The target is a VOC domain-containing protein.

Target sequence: MTSTVLTTDALYHTGLVVPDVAEATARLSAAAGYTWTQPVEATLTVATPDGEFEVPFRFVYSLQAPHLEVVQEVPGTVWAVRTSGAAHHLGYWVDDLPAAARQLEDAGYRLEAWPAGESLTTFAYFIDDSGVRIEIVDRAMFPDWAGFLEAMSA

Starting binder sequence: MLSEIVEEALEDLKKGSKMSLREKIELLQSLIYALGREPEKSEKGYDQLKRLLDVLKEVVEENKKKYGPSAYLMFAVQAGENVVERYRQ

This is the structural model for those sequences.
């Protein structure tokens, strides 16, 4: 029996995939007072069980915890809007991503998306038969999360 | 004193530090954010930030060559660039 590598205190963000990040964040700011990072943009090659795809990521994080990540939809990928208004994923920090991935698979989650290449994976998306999606993110990529958010604030 | 810590780190990194790429990236980000938070800005601090950012870019490029591209390391560089840019406001 192995212990879990995901912990409740490692849940750091809830992801939303939206048709228009600027409009969604403006409404969330008006409704709940959120403030946001500058848009974070990168085009990555993402691997899935069905092949590799270039994904032009565009997203923001809320500066306030518990954080929201608002992601620009990319139709035909994991980041497509599938259910209007529903959360897209729960994001967890992990310290040992391969071990976390194995535990998720043992628990009934299947690997859905990860960065392409031979390198150590820095994030991965998993989904179960109920449609619960979990993202695991290597904590070492953000050794000072508050500092990153401050540096990226709009 | 942060300034002395930054100089020692830059010297160690220049001489071929024994730290892993991941450890180097962690240290560089931490020092950049710490300098950016200093209430009194200085020309020395600005010089140190630019040097730290240059080393961060080199280490991120080395990581990319060994392990492939990483969005999060691209974000670390962008965050560092923002710190440098804001320092001279």

All structures and outcomes described here are computed predictions, not laboratory measurements.

## Mutant 1: position 33

With binder Tyr33 changed to Glu, the predicted complex appears far less stable than the baseline, our starting design. The tyrosine, on helix 2, lies against target Asp144, Gly147 and Phe148. The mutant cannot be placed reliably, but losing a ring and putting a negative charge near Asp144 could both be costly.

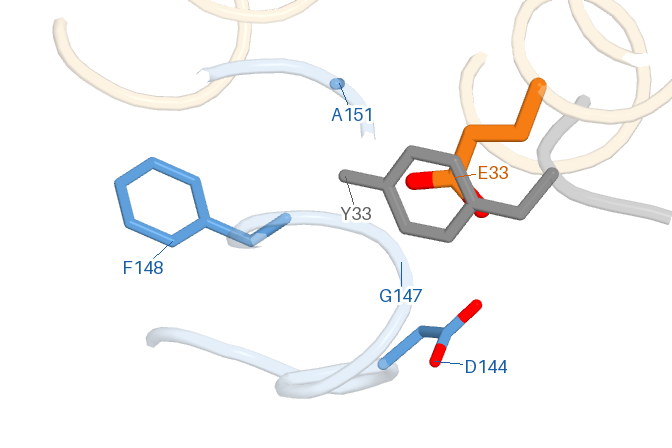
Binder Tyr33 (gray) to Glu (orange), with target Asp144, Gly147 and Phe148 in blue. Here and below, any dashes link polar atoms that lie close in one sampled model; only those that persist from model to model count as bonds in the text.

## Mutant 2: position 29

For binder Gln29 to Phe, the prediction is weaker binding than the baseline. The glutamine, also on helix 2, rests against target Pro143, which the phenylalanine only grazes. The larger, rigid side chain apparently fits less well.

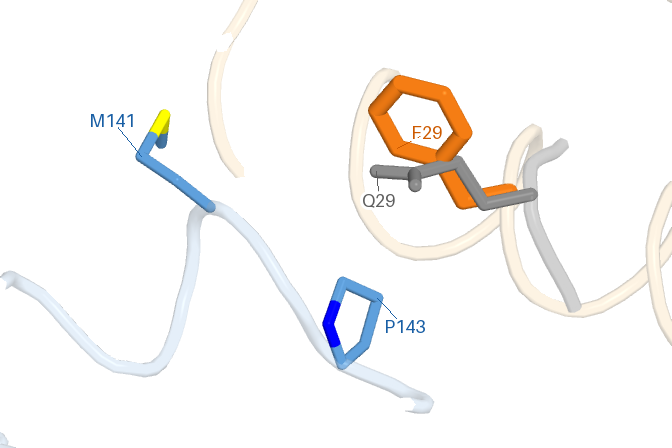
Binder Gln29 to Phe, with target Met141 and Pro143.

## Mutant 3: positions 22 and 33

In the modelled complex, a binder with Arg22 to Ala and Tyr33 to Phe binds less favorably than the baseline. Alanine gives up the salt bridge from helix 2 to target Asp138 and the packing against Ala140. Binder Phe33 keeps the tyrosine's partners and adds target Ala151, so the lost arginine is the likelier cause, though the two effects are not separated.

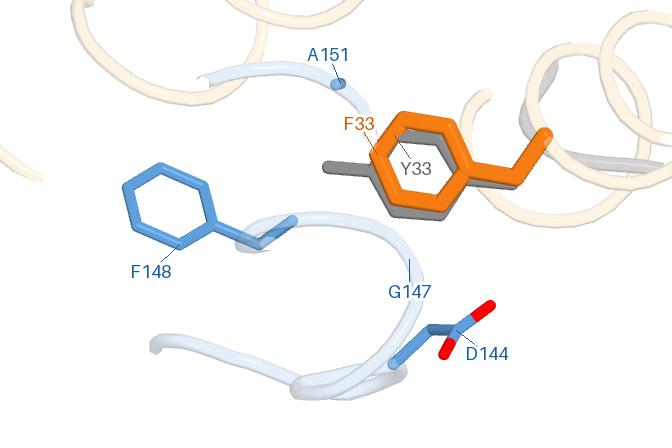
Binder Tyr33 to Phe, with target Asp144, Gly147, Phe148 and Ala151.

## Mutant 4: position 82

Carrying binder Asn82 to Trp, the computed complex looks less stable than the baseline. From helix 4, the asparagine hydrogen-bonds to target Gln38 and the Ala151 backbone, whereas tryptophan packs against Gln38 and Met152. Elsewhere, binder Gln78 trades target Met152 for a hydrogen bond to the Glu41 backbone, and binder Arg22 loses its salt bridge. The bulky indole may be shifting the whole binder.

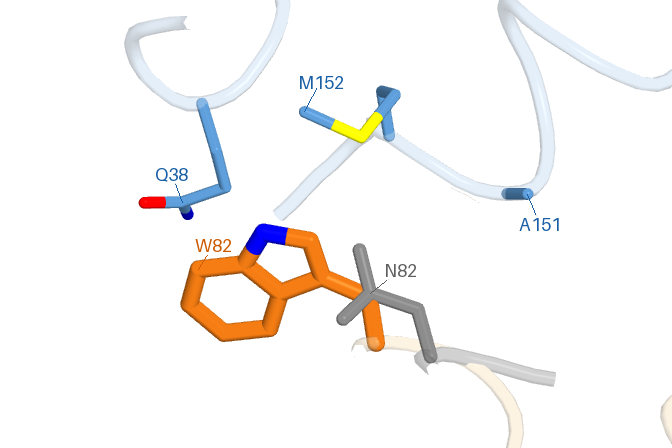
Binder Asn82 to Trp, with target Gln38, Ala151 and Met152.

## Mutant 5: position 71

Binder Ala71 to Ile improves predicted binding over the baseline. The alanine, early in helix 4, touches only target Leu44, while isoleucine reaches Ala42, Phe57 and Phe59. A branched aliphatic side chain probably covers this hydrophobic patch on the target's strands better than a methyl group can. This mutant becomes the baseline.

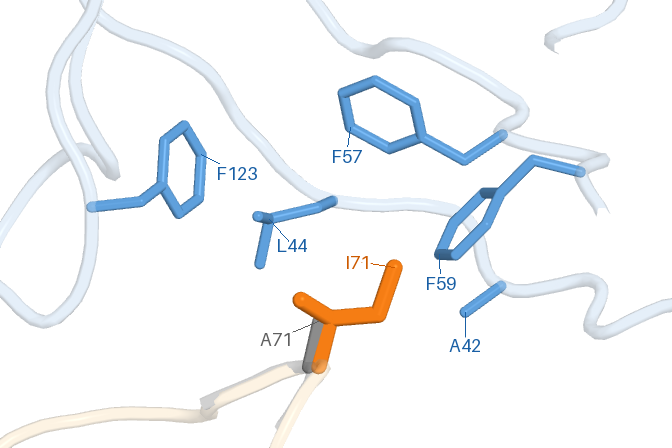
Binder Ala71 to Ile, with target Ala42, Leu44, Phe57 and Phe59.

## Mutant 6: position 67

Modelled with the target, the binder's Tyr67 to Phe mutant binds about as favorably as the baseline. Either ring, projecting from helix 3, lies against Leu120 in a target loop, and phenylalanine also meets Ser119. The hydroxyl seems to contribute little, and the baseline keeps its tyrosine.

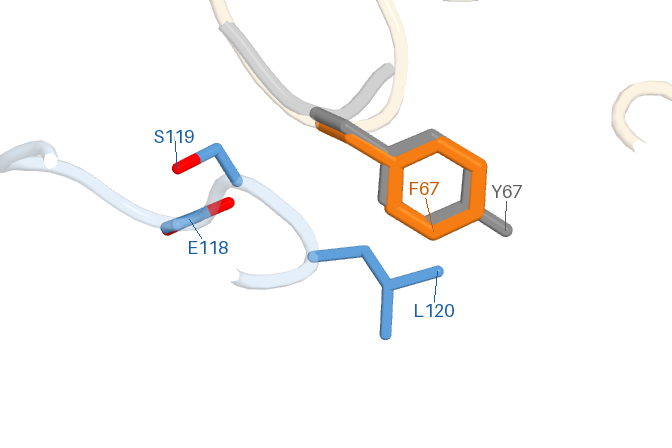
Binder Tyr67 to Phe, with target Glu118, Ser119 and Leu120.

## Mutant 7: position 22

With binder Arg22 changed to Asn, the predicted complex is less stable than the baseline. The salt bridge to target Asp138 and the packing against Ala140 give way to a glancing contact with Met141. Binder Tyr67 and Ile71 also lose target Leu120 and Phe59, respectively. Like alanine, asparagine lacks arginine's reach and charge, which probably explains the result.

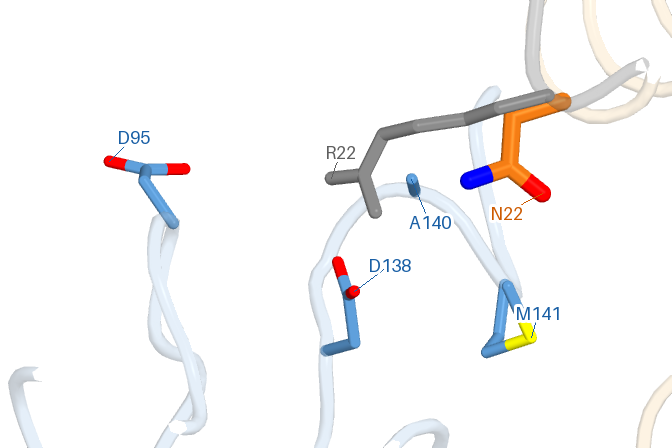
Binder Arg22 to Asn, with target Asp138, Ala140 and Met141.

## Mutant 8: position 33

For binder Tyr33 to Gln, computed binding is far weaker than the baseline. Glutamine still meets target Asp144 and Gly147 but loses Phe148. Since this neutral side chain also fares badly, charge repulsion is unlikely to be the whole story for glutamate. Both results point to a need for the aromatic ring.

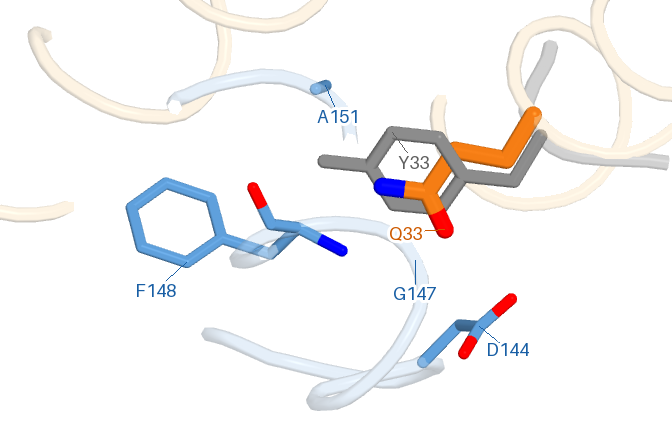
Binder Tyr33 to Gln, with target Asp144, Gly147 and Phe148.

## Mutant 9: position 83

In the modelled complex, the binder with Val83 to Leu binds about as well as the baseline. The valine on helix 4 just brushes target Ala151, and the longer leucine settles against it. That closer contact brings no evident benefit, so valine stays.

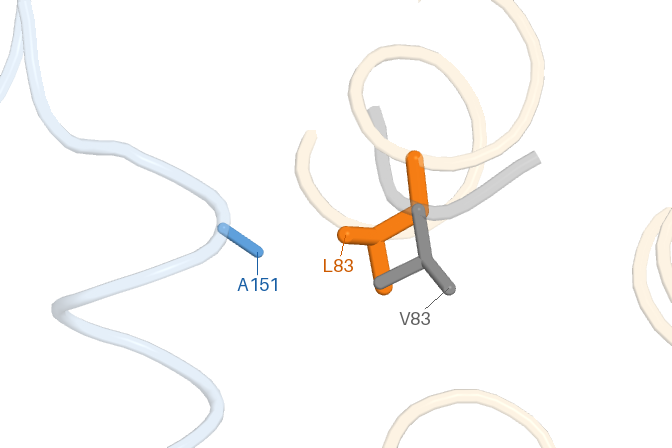
Binder Val83 to Leu, with target Ala151.

## Mutant 10: position 69

Carrying binder Pro69 to Lys, the predicted complex appears about as stable as the baseline. This loop proline skims target Leu44 and Glu118, while lysine lies against Leu44 and hydrogen-bonds to the Thr43 backbone. Greater loop flexibility may offset the new contacts. The mutation is not carried forward.

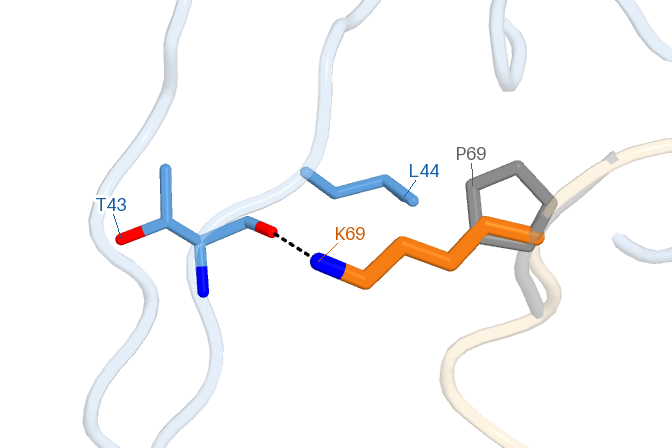
Binder Pro69 to Lys, with target Thr43 and Leu44.

## Mutant 11: positions 22 and 75

Together, binder Arg22 to Met and Phe75 to Tyr weaken predicted binding relative to the baseline. Methionine contacts target Ala140 and Met141 but cannot form the salt bridge to Asp138. On helix 4, tyrosine keeps target Val40, Phe59 and Phe148 but loses Phe142, and it brings a hydroxyl into nonpolar surroundings. Binder Gln29 also loses a hydrogen bond to the backbone of target Met141. Either mutation, or both, could be responsible.

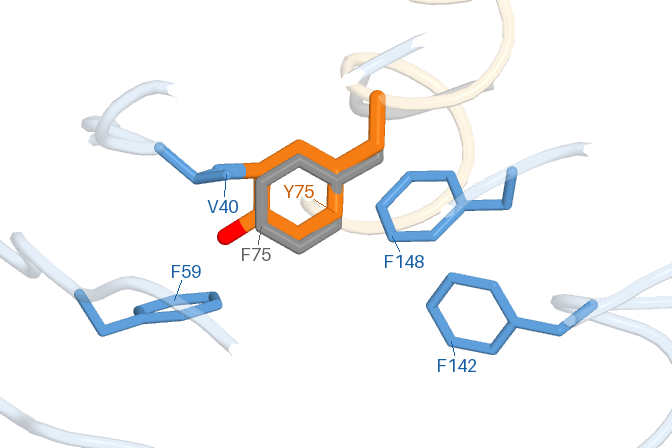
Binder Phe75 to Tyr, with target Val40, Phe59, Phe142 and Phe148.

## Mutant 12: positions 22 and 79

As modelled, a binder with Arg22 to Lys and Ala79 to Ile binds far less favorably than the baseline. No reliable placement emerges, so there are no new contacts to read. The alanine on helix 4 sits against target Phe148 and Met152, where isoleucine may be too bulky. Lysine keeps the positive charge but may pair less well with target Asp138, so the blame cannot be assigned.

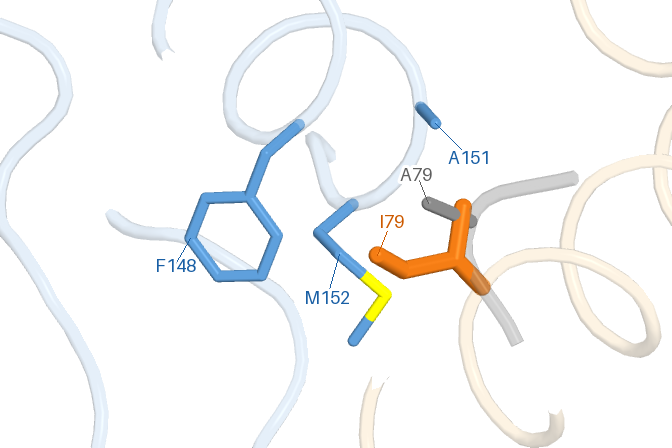
Binder Ala79 to Ile, with target Phe148, Ala151 and Met152.

## Mutant 13: positions 63 and 75

Carrying binder Asn63 to Tyr and Phe75 to Ala, the computed complex appears more stable than the baseline. The asparagine on helix 3 has no lasting partner on the target, whereas tyrosine reaches target Thr122. Binder Ala75 retains target Val40 and Phe148 but gives up Phe59 and Phe142.

Elsewhere, binder Arg22 and Gln29 gain hydrogen bonds to the target backbone at Asp95 and Ala140, respectively, while binder Tyr67 and Tyr72 lose target Leu120 and Thr122. The binder may be settling into a slightly different fit, but neither mutation can take sole credit. Both enter the baseline.

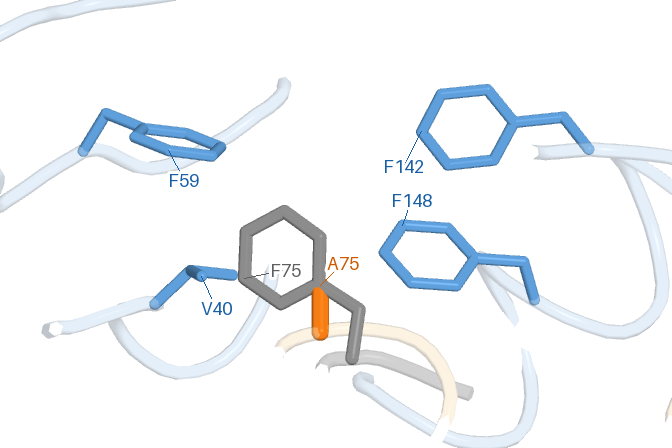
Binder Phe75 to Ala, with target Val40, Phe59, Phe142 and Phe148.

## Mutant 14: position 71

Binder Ile71 to Val leaves predicted binding essentially unchanged from the baseline. Isoleucine now contacts target Val40, Ala42, Leu44, Phe57 and Phe59, of which valine keeps only Leu44 and Phe59. Binder Tyr72 loses target Phe59, but binder Ser70 gains a hydrogen bond to target Thr122, perhaps compensating. The smaller branched side chain seems sufficient here, though the baseline retains isoleucine.

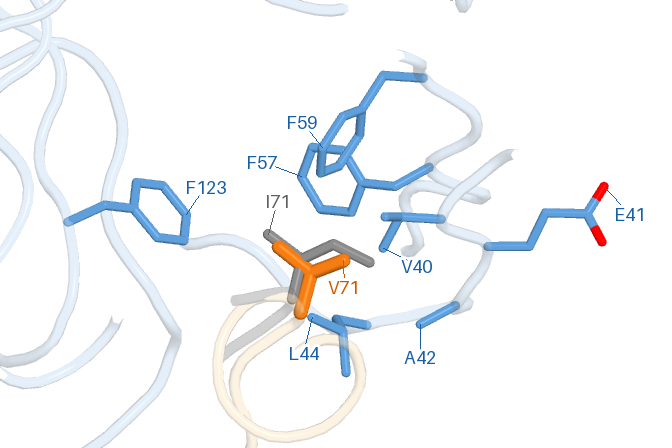
Binder Ile71 to Val, with target Val40, Ala42, Leu44, Phe57 and Phe59.

## Mutant 15: position 26

In the modelled complex, the binder with Glu26 to Ala binds more favorably than the baseline. Both side chains, on helix 2, touch target Ala140 and Pro143, so the contacts do not explain the gain. Alanine may avoid burying an unpaired charge on a stretch of target that already carries Asp138 and Asp144. The mutation is kept.

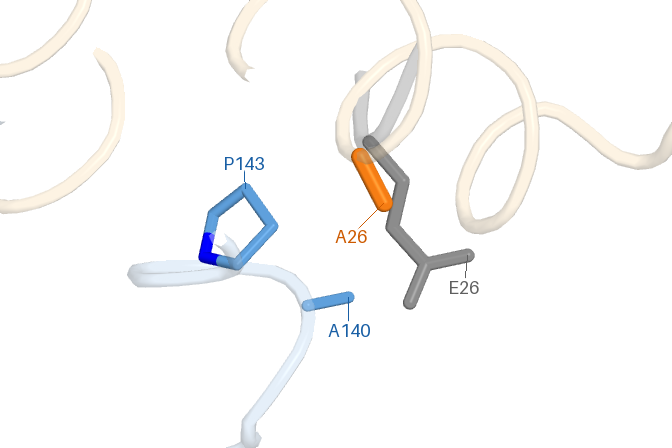
Binder Glu26 to Ala, with target Ala140 and Pro143.

## The resulting design

The best binder overall carries Glu26 to Ala, Asn63 to Tyr, Ala71 to Ile and Phe75 to Ala. It is predicted to bind far better than the starting design, with a confidently modelled interface.

Final binder sequence: MLSEIVEEALEDLKKGSKMSLREKIALLQSLIYALGREPEKSEKGYDQLKRLLDVLKEVVEEYKKKYGPSIYLMAAVQAGENVVERYRQ

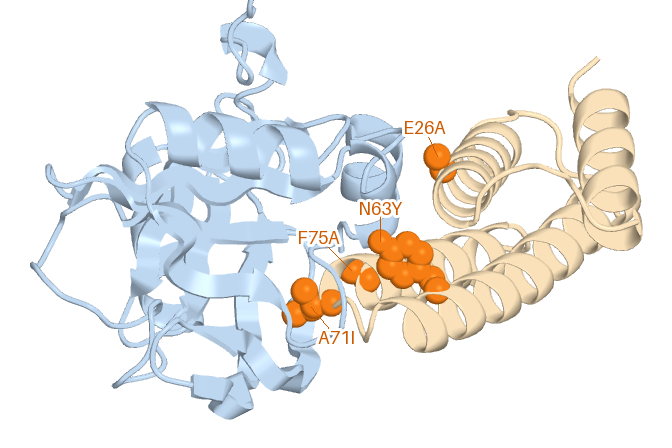
The final complex, with the target pale blue, the binder pale orange and side chains that differ from the start as orange spheres.

## What this target wants from a binder

The predictions favor an interface carried mainly by binder helices 2 and 4. On helix 2, they favor an aromatic ring at position 33 against target Phe148, and arginine at 22 paired with target Asp138. Beside target Pro143, they prefer alanine to glutamate at binder position 26, and glutamine to phenylalanine at 29.

On helix 4, they favor a branched hydrophobic residue at 71, facing target Leu44 and Phe59, and a hydrogen-bonding asparagine at 82. Alanine at 75 is favored together with tyrosine at 63 on helix 3, though neither is tested alone. Three binder residues that are never varied also contribute contacts: Tyr72 sits among hydrophobic target residues and hydrogen-bonds to target Glu135, Arg37 pairs with target Asp144, and Arg86 hydrogen-bonds to the target backbone at Glu150, Ala151 and Ser153.

The predictions argue most clearly against glutamate or glutamine at binder position 33, and also against tryptophan at 82. Every mutant that replaces binder Arg22 fares worse, although only asparagine is tested alone. Keeping position 79 small and avoiding tyrosine at 75 look prudent, but both rest on double mutants.